# Reading an antibody interface on a PCRF domain-containing protein

The antibody Fv studied here covers a mostly helical surface of a bacterial PCRF domain-containing protein. Aromatic and aliphatic side chains lie among many glutamates, and a short loop interrupts the helices.

Target sequence: MAAPATVARRIDASLRDLEAEVSFLPQLAAYWPEESETAQVSYMLEWDELMDRLRGLERDYRSGQMTSEQAERYRALLRKLEEALPIIERLGLTRPPVTLQP

Starting design: VH: QVQLQESGPGLVAPSQSLSITCTVSGFSDTGNIINWVRQPPGKGLEWLGMIHDGIPIRYNSALKSRLSISKDNSKSQVFLKMNSLHTDDTARYYCARLGFLSFEYWGQGTTVTVSS VL: DIVLTQSPASLSASVGETVTITCRASGNIYSILAWYQQKQGKSPQLLVYYSKRLNDGVPSRFSGSGSGTQYSLKINSLQPDDFGSYYCQHVRNWVYTFGGGTKLEIK

Structure prediction before any mutation:
């Protein structure tokens, strides 16, 4: 059922971080025009790293490494990402590099 | 997991310089945004500056004439140098990794005492 | 630049009590606010980010709230391990601002 404890913590950490950033996107979009271009680029670089972690979550999901609870969180995250695509595109953030409707 | 460890000189005389090294481990990518923060005894936290590949180094404007931040990616080290020390520069010096908009990981800090 | 004003500067409370610490910003910070706990002799630890999101491993008795210019950290059922100093923090255009801190002492 569940992967070893270290893998489960990594999955939980990635889900938590992605859930937090995706949920904050509307407020970030309101703040975004007040950021300097340099600060915007720094955020974009962190977002790219977060997208690499999302690729890792997709592999964990497809390989059965997630518990039932983690898989439910992942599917909910994908729906939130799909809903956030207009904001993601407007801010120039990298589009999620995974299938959003598995 | 990311870990940060500061090492510094301990005791330094006024008018001289300090150099502190932050060693970053548990992260193979050298793209970490590393910040320096200090805390004088009994006082609050003061941001000093940041370094990240791909963007210009930033410094606390009140201190920038005395500060220099650099890094050696091959050793996963970030360096803080501060010149022209005064006793008011006595503090615990931290390196911290910026996550998106907050400091997710902190080193244990190293105390620098500036005393004649 | 944004200025963060924390209150109170110090606070004494008993184990089991609920305490609230506030952070007021000089302008709208859009919930881009973090809270840190610092125990005596230790480095700061991230508790809350985006005003109300708990960092990994933080007990649910901690909660953050607020919007605009007014923010709060609430600690329910205060434990002996909770004493120390608390700082709020905001970042704008690479300028990082900390509040002055709140020292929480347990009676």
């Amino acid at each position: 059922m569940a992967a070893p404890a270290t893998v489960a913590r990594r999955i939980d950490a990635s889900l938590r971080d992605l859930e937090a950033e995706v949920s904050f996107l509307p407020q970030l979009a309101a703040y975004w025009p007040e950021e300097s271009e340099t600060a915007q680029v720094s955020y974009m670089l962190e977002w790219d790293e977060l997208m690499d972690r999302l690729r890792g979550l997709e592999r964990d999901y497809r390989s059965g490494q997630m518990t039932s609870e983690q898989a439910e969180r992942y599917r909910a995250l994908l729906r939130k990402l799909e809903e956030a695509l207009p904001i993601i595109e407007r801010l120039g953030l990298t589009r999620p590099p995974v299938t959003l409707q598995p | 997991q990311v870990q940060l460890q500061e090492s510094g000189p301990g005791l330094v005389a006024p008018s001289q310089s300090l150099s502190i090294t932050c060693t970053v481990s548990g992260f193979s990518d050298t793209g970490n945004i590393i910040n320096w923060v200090r805390q004088p005894p009994g006082k609050g936290l003061e941001w000093l500056g940041m370094i990240h590949d791909g963007i210009p180094i930033r410094y606390n404007s009140a201190l920038k004439s005395r500060l220099s931040i650099s890094k050696d990616n091959s050793k996963s080290q970030v360096f803080l140098k501060m010149n022209s020390l005064h006793t008011d520069d006595t503090a615990r010096y931290y390196c911290a990794r910026l996550g998106f908009l907050s400091f997710e990981y902190w080193g244990q800090g190293t105390t620098v005492t500036v005393s004649s | 630049d944004i200025v963060l004003t924390q209150s109170p500067a110090s606070l004494s409370a008993s184990v089991g009590e609920t305490v609230t610490i506030t952070c007021r910003a000089s302008g709208n910070i859009y919930s881009i606010l973090a809270w840190y706990q610092q125990k005596q002799g230790k480095s700061p630890q991230l508790l809350v980010y985006y005003s109300k999101r708990l960092n990994d491993g933080v007990p649910s008795r901690f909660s953050g709230s607020g919007s605009g210019t007014q923010y709060s950290l609430k600690i329910n059922s205060l434990q002996p391990d909770d004493f120390g100093s608390y700082y709020c923090q905001h970042v704008r255009n690479w300028v990082y601002t900390f509040g002055g801190g709140t020292k929480l002492e347990i009676k």

All structures and outcomes come from computational predictions of the interface, not from measurement. Numbering runs sequentially along each chain. Binder residues carry VH or VL, and unlabelled residues belong to the target. Each round modifies the running best, initially the starting design, and is compared with it.

## Round 1

What does VL Trp94→Asp do to the interaction with the target?

Prediction: It tightens it greatly and becomes the running best. The CDR-L3 tryptophan lies against Thr38, Ala39 and Ser42. Aspartate keeps the Ala39 contact and hydrogen-bonds to Ser42, suggesting that a small polar group suits this spot better than a bulky ring.

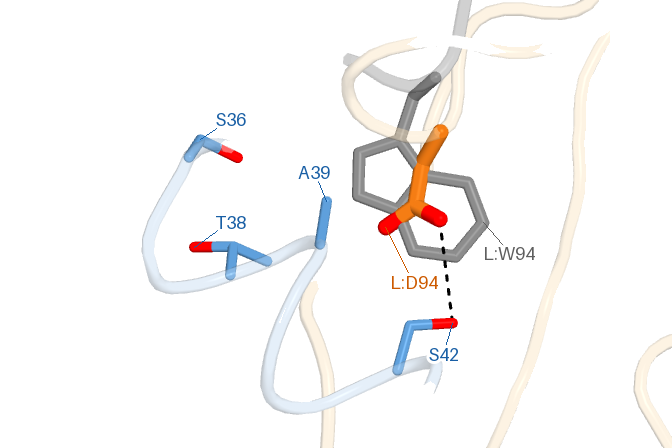
VL Trp94→Asp near Thr38, Ala39 and Ser42, with the old side chain gray, the new one orange and target residues blue. These views use one predicted model apiece and draw its polar contacts as dashes; a bond that most other predictions lack is treated as absent in the text.

## Round 2

Does VH Arg58→Leu / VL Arg53→Asn improve complementarity at the interface?

Prediction: No, binding is essentially unchanged, and the running best stays. In CDR-H2, leucine gains a contact with Thr38. In CDR-L2, asparagine loses arginine's hydrogen bond to Ser23 and only grazes Ala20. Gain and loss may cancel.

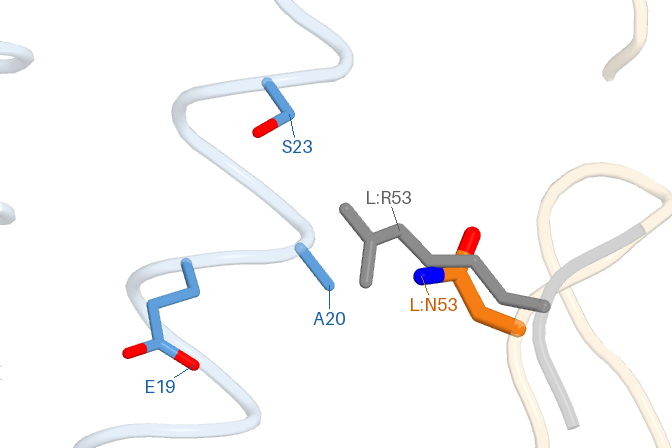
VL Arg53→Asn beside Ala20 and Ser23.

## Round 3

Is VH Phe100→Gly / VL Arg92→Ser expected to enhance or reduce affinity?

Prediction: It is expected to reduce it, and is discarded. The CDR-H3 phenylalanine nestles among Glu21, Tyr43, Glu46, Trp47 and Leu50, whereas glycine offers only a backbone hydrogen bond to Ser42. Serine forfeits the CDR-L3 salt bridge to Glu34, and the pose shifts. Either loss could be responsible.

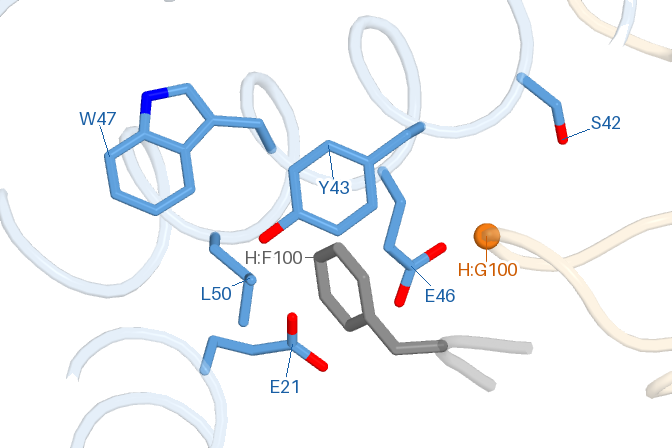
VH Phe100→Gly among Glu21, Tyr43, Glu46, Trp47 and Leu50.

## Round 4

What does VH Gly31→Arg / VL Tyr50→Val do to the interaction?

Prediction: It loosens it severely, and is dropped. VL Tyr50, in CDR-L2, packs against Glu21 and Phe24 and hydrogen-bonds to Glu21, while the CDR-H1 glycine skims Glu46 and Glu49. The variant has no reliable pose, so its contacts cannot be read.

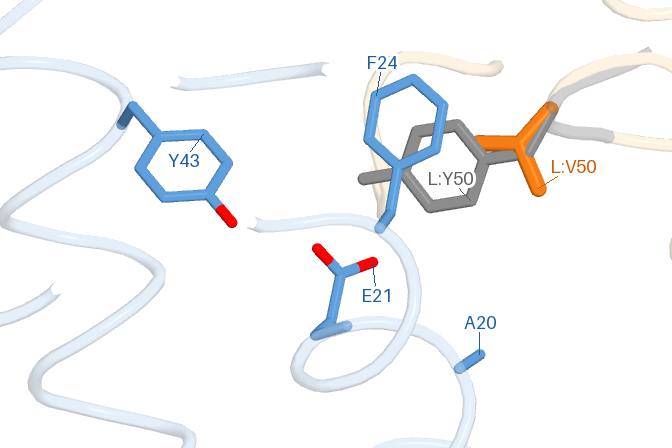
VL Tyr50→Val, overlaid on the earlier design's pose, near Glu21 and Phe24.

## Round 5

Does VH Asp53→Glu / VL Tyr50→Ser improve complementarity?

Prediction: No, binding worsens sharply, and the pair is rejected. Serine still touches Phe24, but its hydroxyl appears too short to reach Glu21. The CDR-H2 change removes only a faint contact with Leu45, making the lost tyrosine the likelier cause.

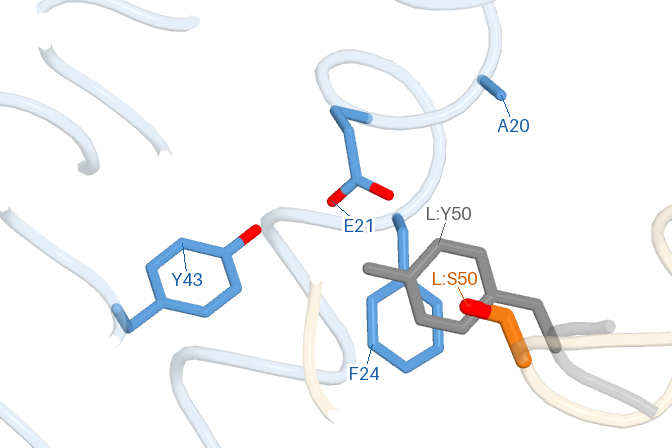
VL Tyr50→Ser beside Glu21 and Phe24.

## Round 6

Is VH Ile55→Tyr expected to enhance or reduce affinity?

Prediction: It is expected to reduce it, so isoleucine stays. This CDR-H2 residue rests on Thr38 and Val41, and tyrosine retains only Val41. The hydrogen bond from VL Asp94 to Ser42 also disappears. A compact, branched side chain probably fits better here.

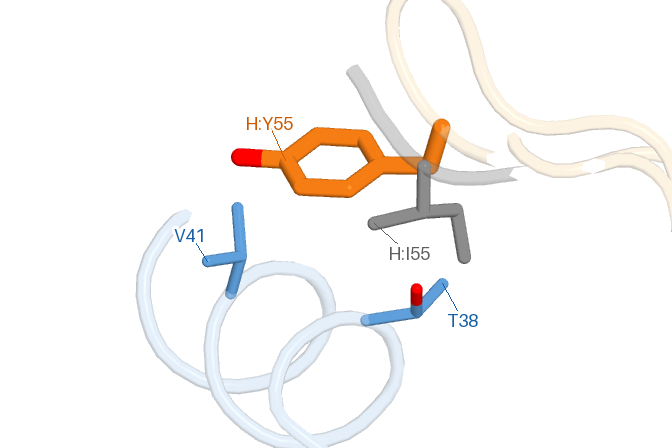
VH Ile55→Tyr near Thr38 and Val41, with the old binder overlaid on the new pose.

## Round 7

What does VL Tyr50→Trp / VL Arg92→Trp do to the interaction?

Prediction: It loosens it drastically, and is set aside. No trustworthy pose emerges. Tryptophan lacks both the hydroxyl that tyrosine offers Glu21 and the charge that arginine offers Glu34, but the two effects cannot be separated.

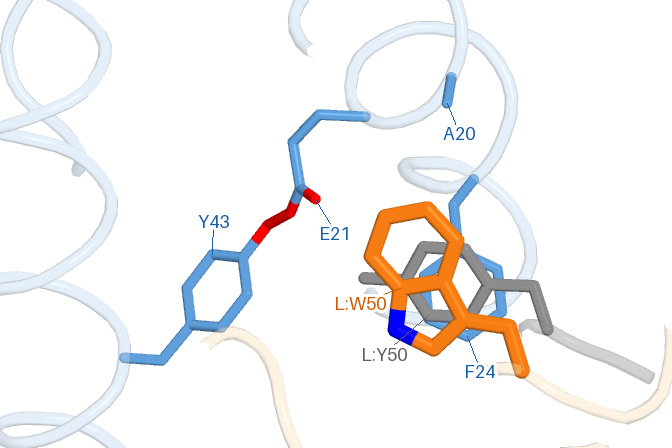
VL Tyr50→Trp near Glu21 and Phe24.

## Round 8

Does VL Tyr50→Ala improve complementarity?

Prediction: No, binding becomes far worse, and tyrosine stays. Again the pose is uncertain, this time from a lone change. Together with the valine, serine and tryptophan variants, this suggests that the site needs a ring against Phe24 and a hydroxyl positioned for Glu21.

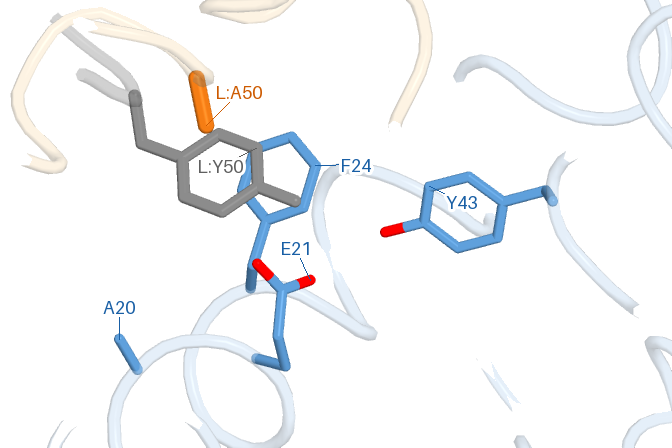
VL Tyr50→Ala near Ala20, Glu21 and Phe24.

## Round 9

Is VL Tyr49→Phe / VL Asn93→Gly expected to enhance or reduce affinity?

Prediction: It is expected to reduce it greatly, and is not kept. The framework ring still meets Ala20. In CDR-L3, glycine preserves the backbone hydrogen bond to Glu35 but loses asparagine's bond to the Ser36 backbone, and neighbouring VL Asp94 releases Ala39 and Ser42. A more flexible loop may be to blame, though neither change is tested alone.

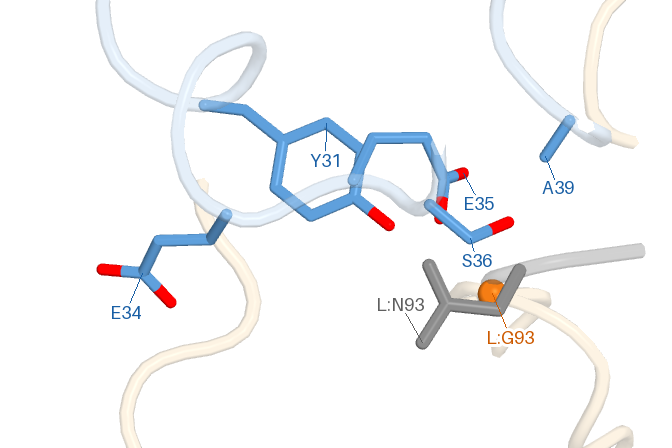
VL Asn93→Gly beside Glu35, Ser36 and Ala39.

## Round 10

What does VH Gly31→Lys / VH Leu101→Phe do to the interaction?

Prediction: It tightens it, giving a new running best. Lysine forms a salt bridge with the target's Asp52, beyond glycine's reach. In CDR-H3, leucine only brushes Tyr43, whereas phenylalanine packs against Leu28, Tyr31 and Tyr43. Charge pairing and fuller hydrophobic packing could both contribute.

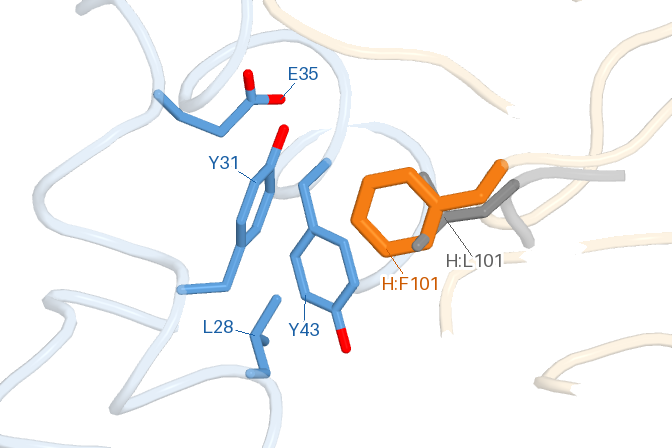
VH Leu101→Phe among Leu28, Tyr31 and Tyr43.

## Round 11

Does VH Arg97→Leu / VL Ile32→Phe improve complementarity?

Prediction: No, binding worsens greatly, and both are discarded. Leucine removes a CDR-H3 salt bridge to Glu46. In CDR-L1, phenylalanine adds Leu28 to isoleucine's contacts with Phe24 and Tyr31, but nearby VL Tyr30 loses Glu34. Crowding, the lost charge or both may outweigh the extra packing.

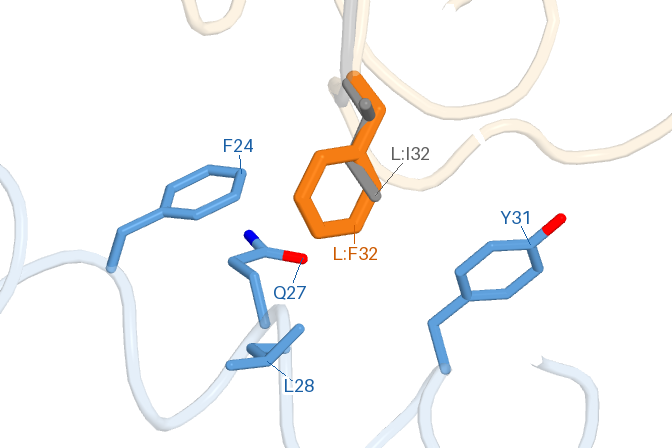
VL Ile32→Phe near Phe24, Leu28 and Tyr31.

## Round 12

Is VH Phe101→Tyr expected to enhance or reduce affinity?

Prediction: It is expected to do neither, so phenylalanine stays. Tyrosine keeps Leu28 and Tyr43, loses Tyr31 and makes no new hydrogen bond to the target. Either ring seems adequate.

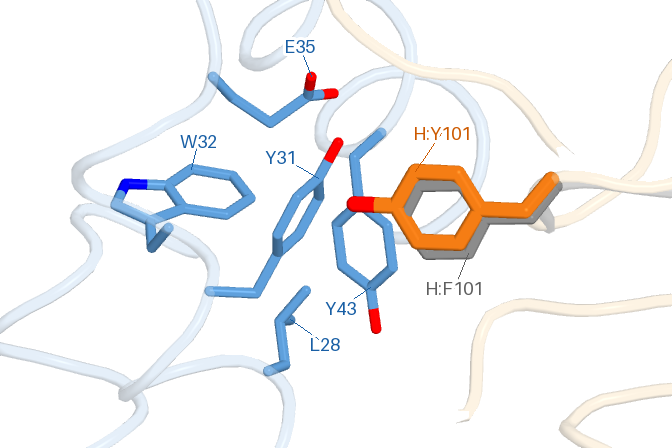
VH Phe101→Tyr near Leu28, Tyr31 and Tyr43.

## Round 13

What does VL Tyr30→Leu do to the interaction?

Prediction: It loosens it, and is rejected. The CDR-L1 tyrosine spans Ala30, Tyr31 and Glu34 and hydrogen-bonds to Glu34. Leucine reaches only Tyr31, apparently giving up coverage with little in return.

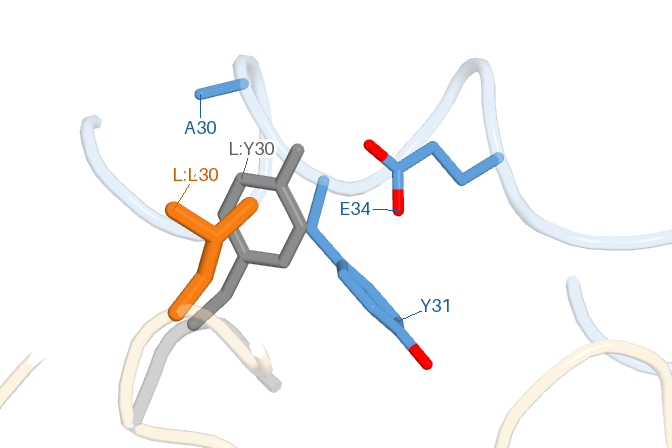
VL Tyr30→Leu beside Ala30, Tyr31 and Glu34.

## Round 14

Does VH Gly99→Leu / VL Tyr96→Phe improve complementarity?

Prediction: Yes, binding improves, and this becomes the running best. Direct contacts do not explain it: the CDR-H3 leucine merely grazes Asp17 and Glu46, and neither CDR-L3 ring steadily touches the target. The loops may settle differently, since VH His52 and VH Ile55 gain Ser42 and the VH Phe100 backbone bonds to Glu46. The gain comes even though VH Lys31 and VH Arg97 lose their salt bridges.

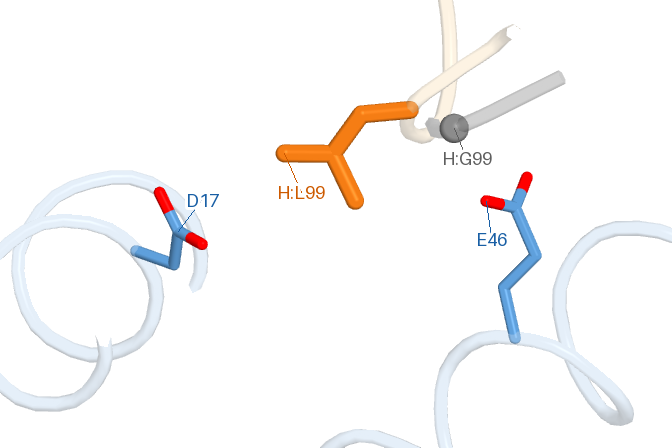
VH Gly99→Leu near Asp17 and Glu46.

## Round 15

Is VL Tyr30→Trp / VL Arg53→Ile expected to enhance or reduce affinity?

Prediction: It is expected to do neither, and the running best stands. Tryptophan reproduces tyrosine's packing and its hydrogen bond to Glu34. Isoleucine rests on Ala20 as arginine does, so that charge seems dispensable.

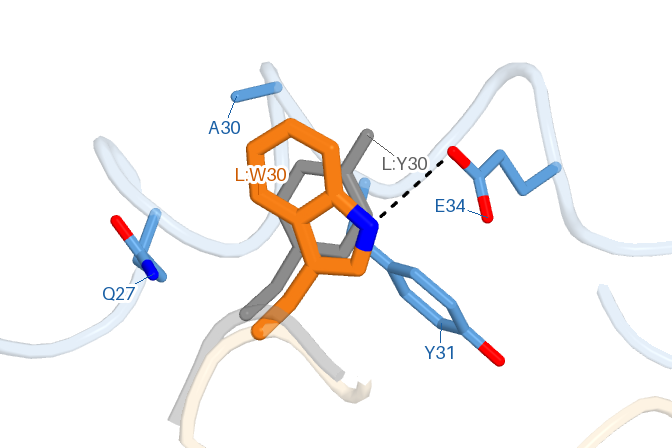
VL Tyr30→Trp beside Ala30, Tyr31 and Glu34.

## Round 16

What does VH Leu99→Tyr / VL Tyr30→Gly do to the interaction?

Prediction: Nothing notable; the interaction holds, and the pair is not adopted. Glycine surrenders the ring's contacts, but the new VH tyrosine packs on Asp17, VL Ser31 engages Phe24 and Gln27, and VL His90 hydrogen-bonds to Tyr31. These gains may supply compensation that the leucine variant in round 13 lacks.

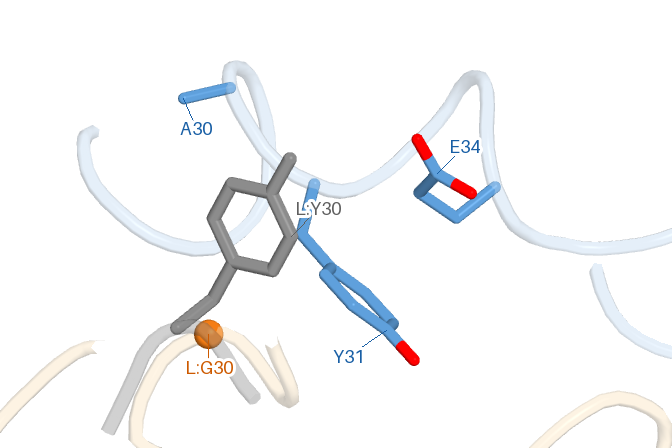
VL Tyr30→Gly near Ala30, Tyr31 and Glu34.

## Round 17

Does VL Tyr30→Phe improve complementarity?

Prediction: No, binding is about the same, and tyrosine stays. Phenylalanine covers Ala30, Tyr31 and Glu34 without the hydrogen bond, implying that the hydroxyl adds little.

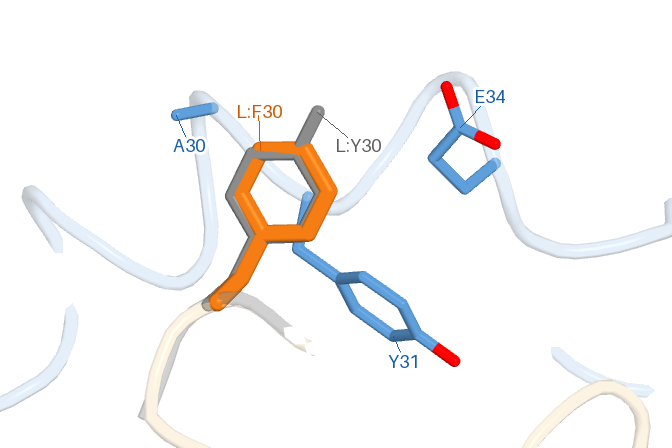
VL Tyr30→Phe beside Ala30, Tyr31 and Glu34.

## The resulting design

The overall best comes from round 14 and carries VH Gly31→Lys / VH Gly99→Leu / VH Leu101→Phe / VL Trp94→Asp / VL Tyr96→Phe. It has a confidently modelled interface and is predicted to bind far better than the start.

Final design: VH: QVQLQESGPGLVAPSQSLSITCTVSGFSDTKNIINWVRQPPGKGLEWLGMIHDGIPIRYNSALKSRLSISKDNSKSQVFLKMNSLHTDDTARYYCARLLFFSFEYWGQGTTVTVSS VL: DIVLTQSPASLSASVGETVTITCRASGNIYSILAWYQQKQGKSPQLLVYYSKRLNDGVPSRFSGSGSGTQYSLKINSLQPDDFGSYYCQHVRNDVFTFGGGTKLEIK

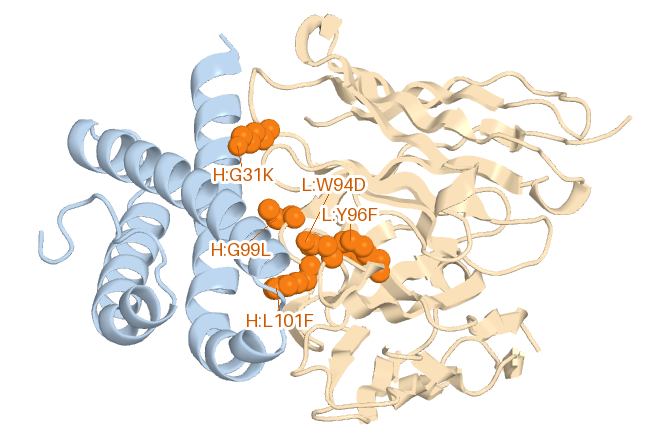
The whole final complex, with the target pale blue, the binder pale orange and side chains that differ from the start as orange spheres.

## What this target wants

The predictions favor an aromatic centre: VL Tyr50 against Glu21 and Phe24, VH Phe100 among Tyr43, Trp47 and Leu50, and phenylalanine or tyrosine at VH 101 against Leu28 and Tyr43. VL Tyr50 has the strongest support, since every variant replacing it fares far worse. VL 30 accepts several aromatic rings, and tolerates glycine when other contacts form.

Around this centre, they favor compact side chains: isoleucine at VH 55 and aspartate rather than tryptophan at VL 94. Aspartate's hydrogen bond to Ser42 is absent from the final model, so its smaller size may matter more. Paired changes give weaker grounds for keeping VL Ile32, VL Asn93 beside the target's loop, VL Arg92 opposite Glu34, and VH Arg97. They also support VH Lys31, VH Leu99 and VL Phe96 without crediting any one of them.

The predictions argue against stripping the central rings, putting leucine at VL 30, or adding bulk at VH 55 or VL 94. Acidic as this surface is, modelled binding can improve while salt bridges disappear, so close fit appears to be a better guide than charge alone.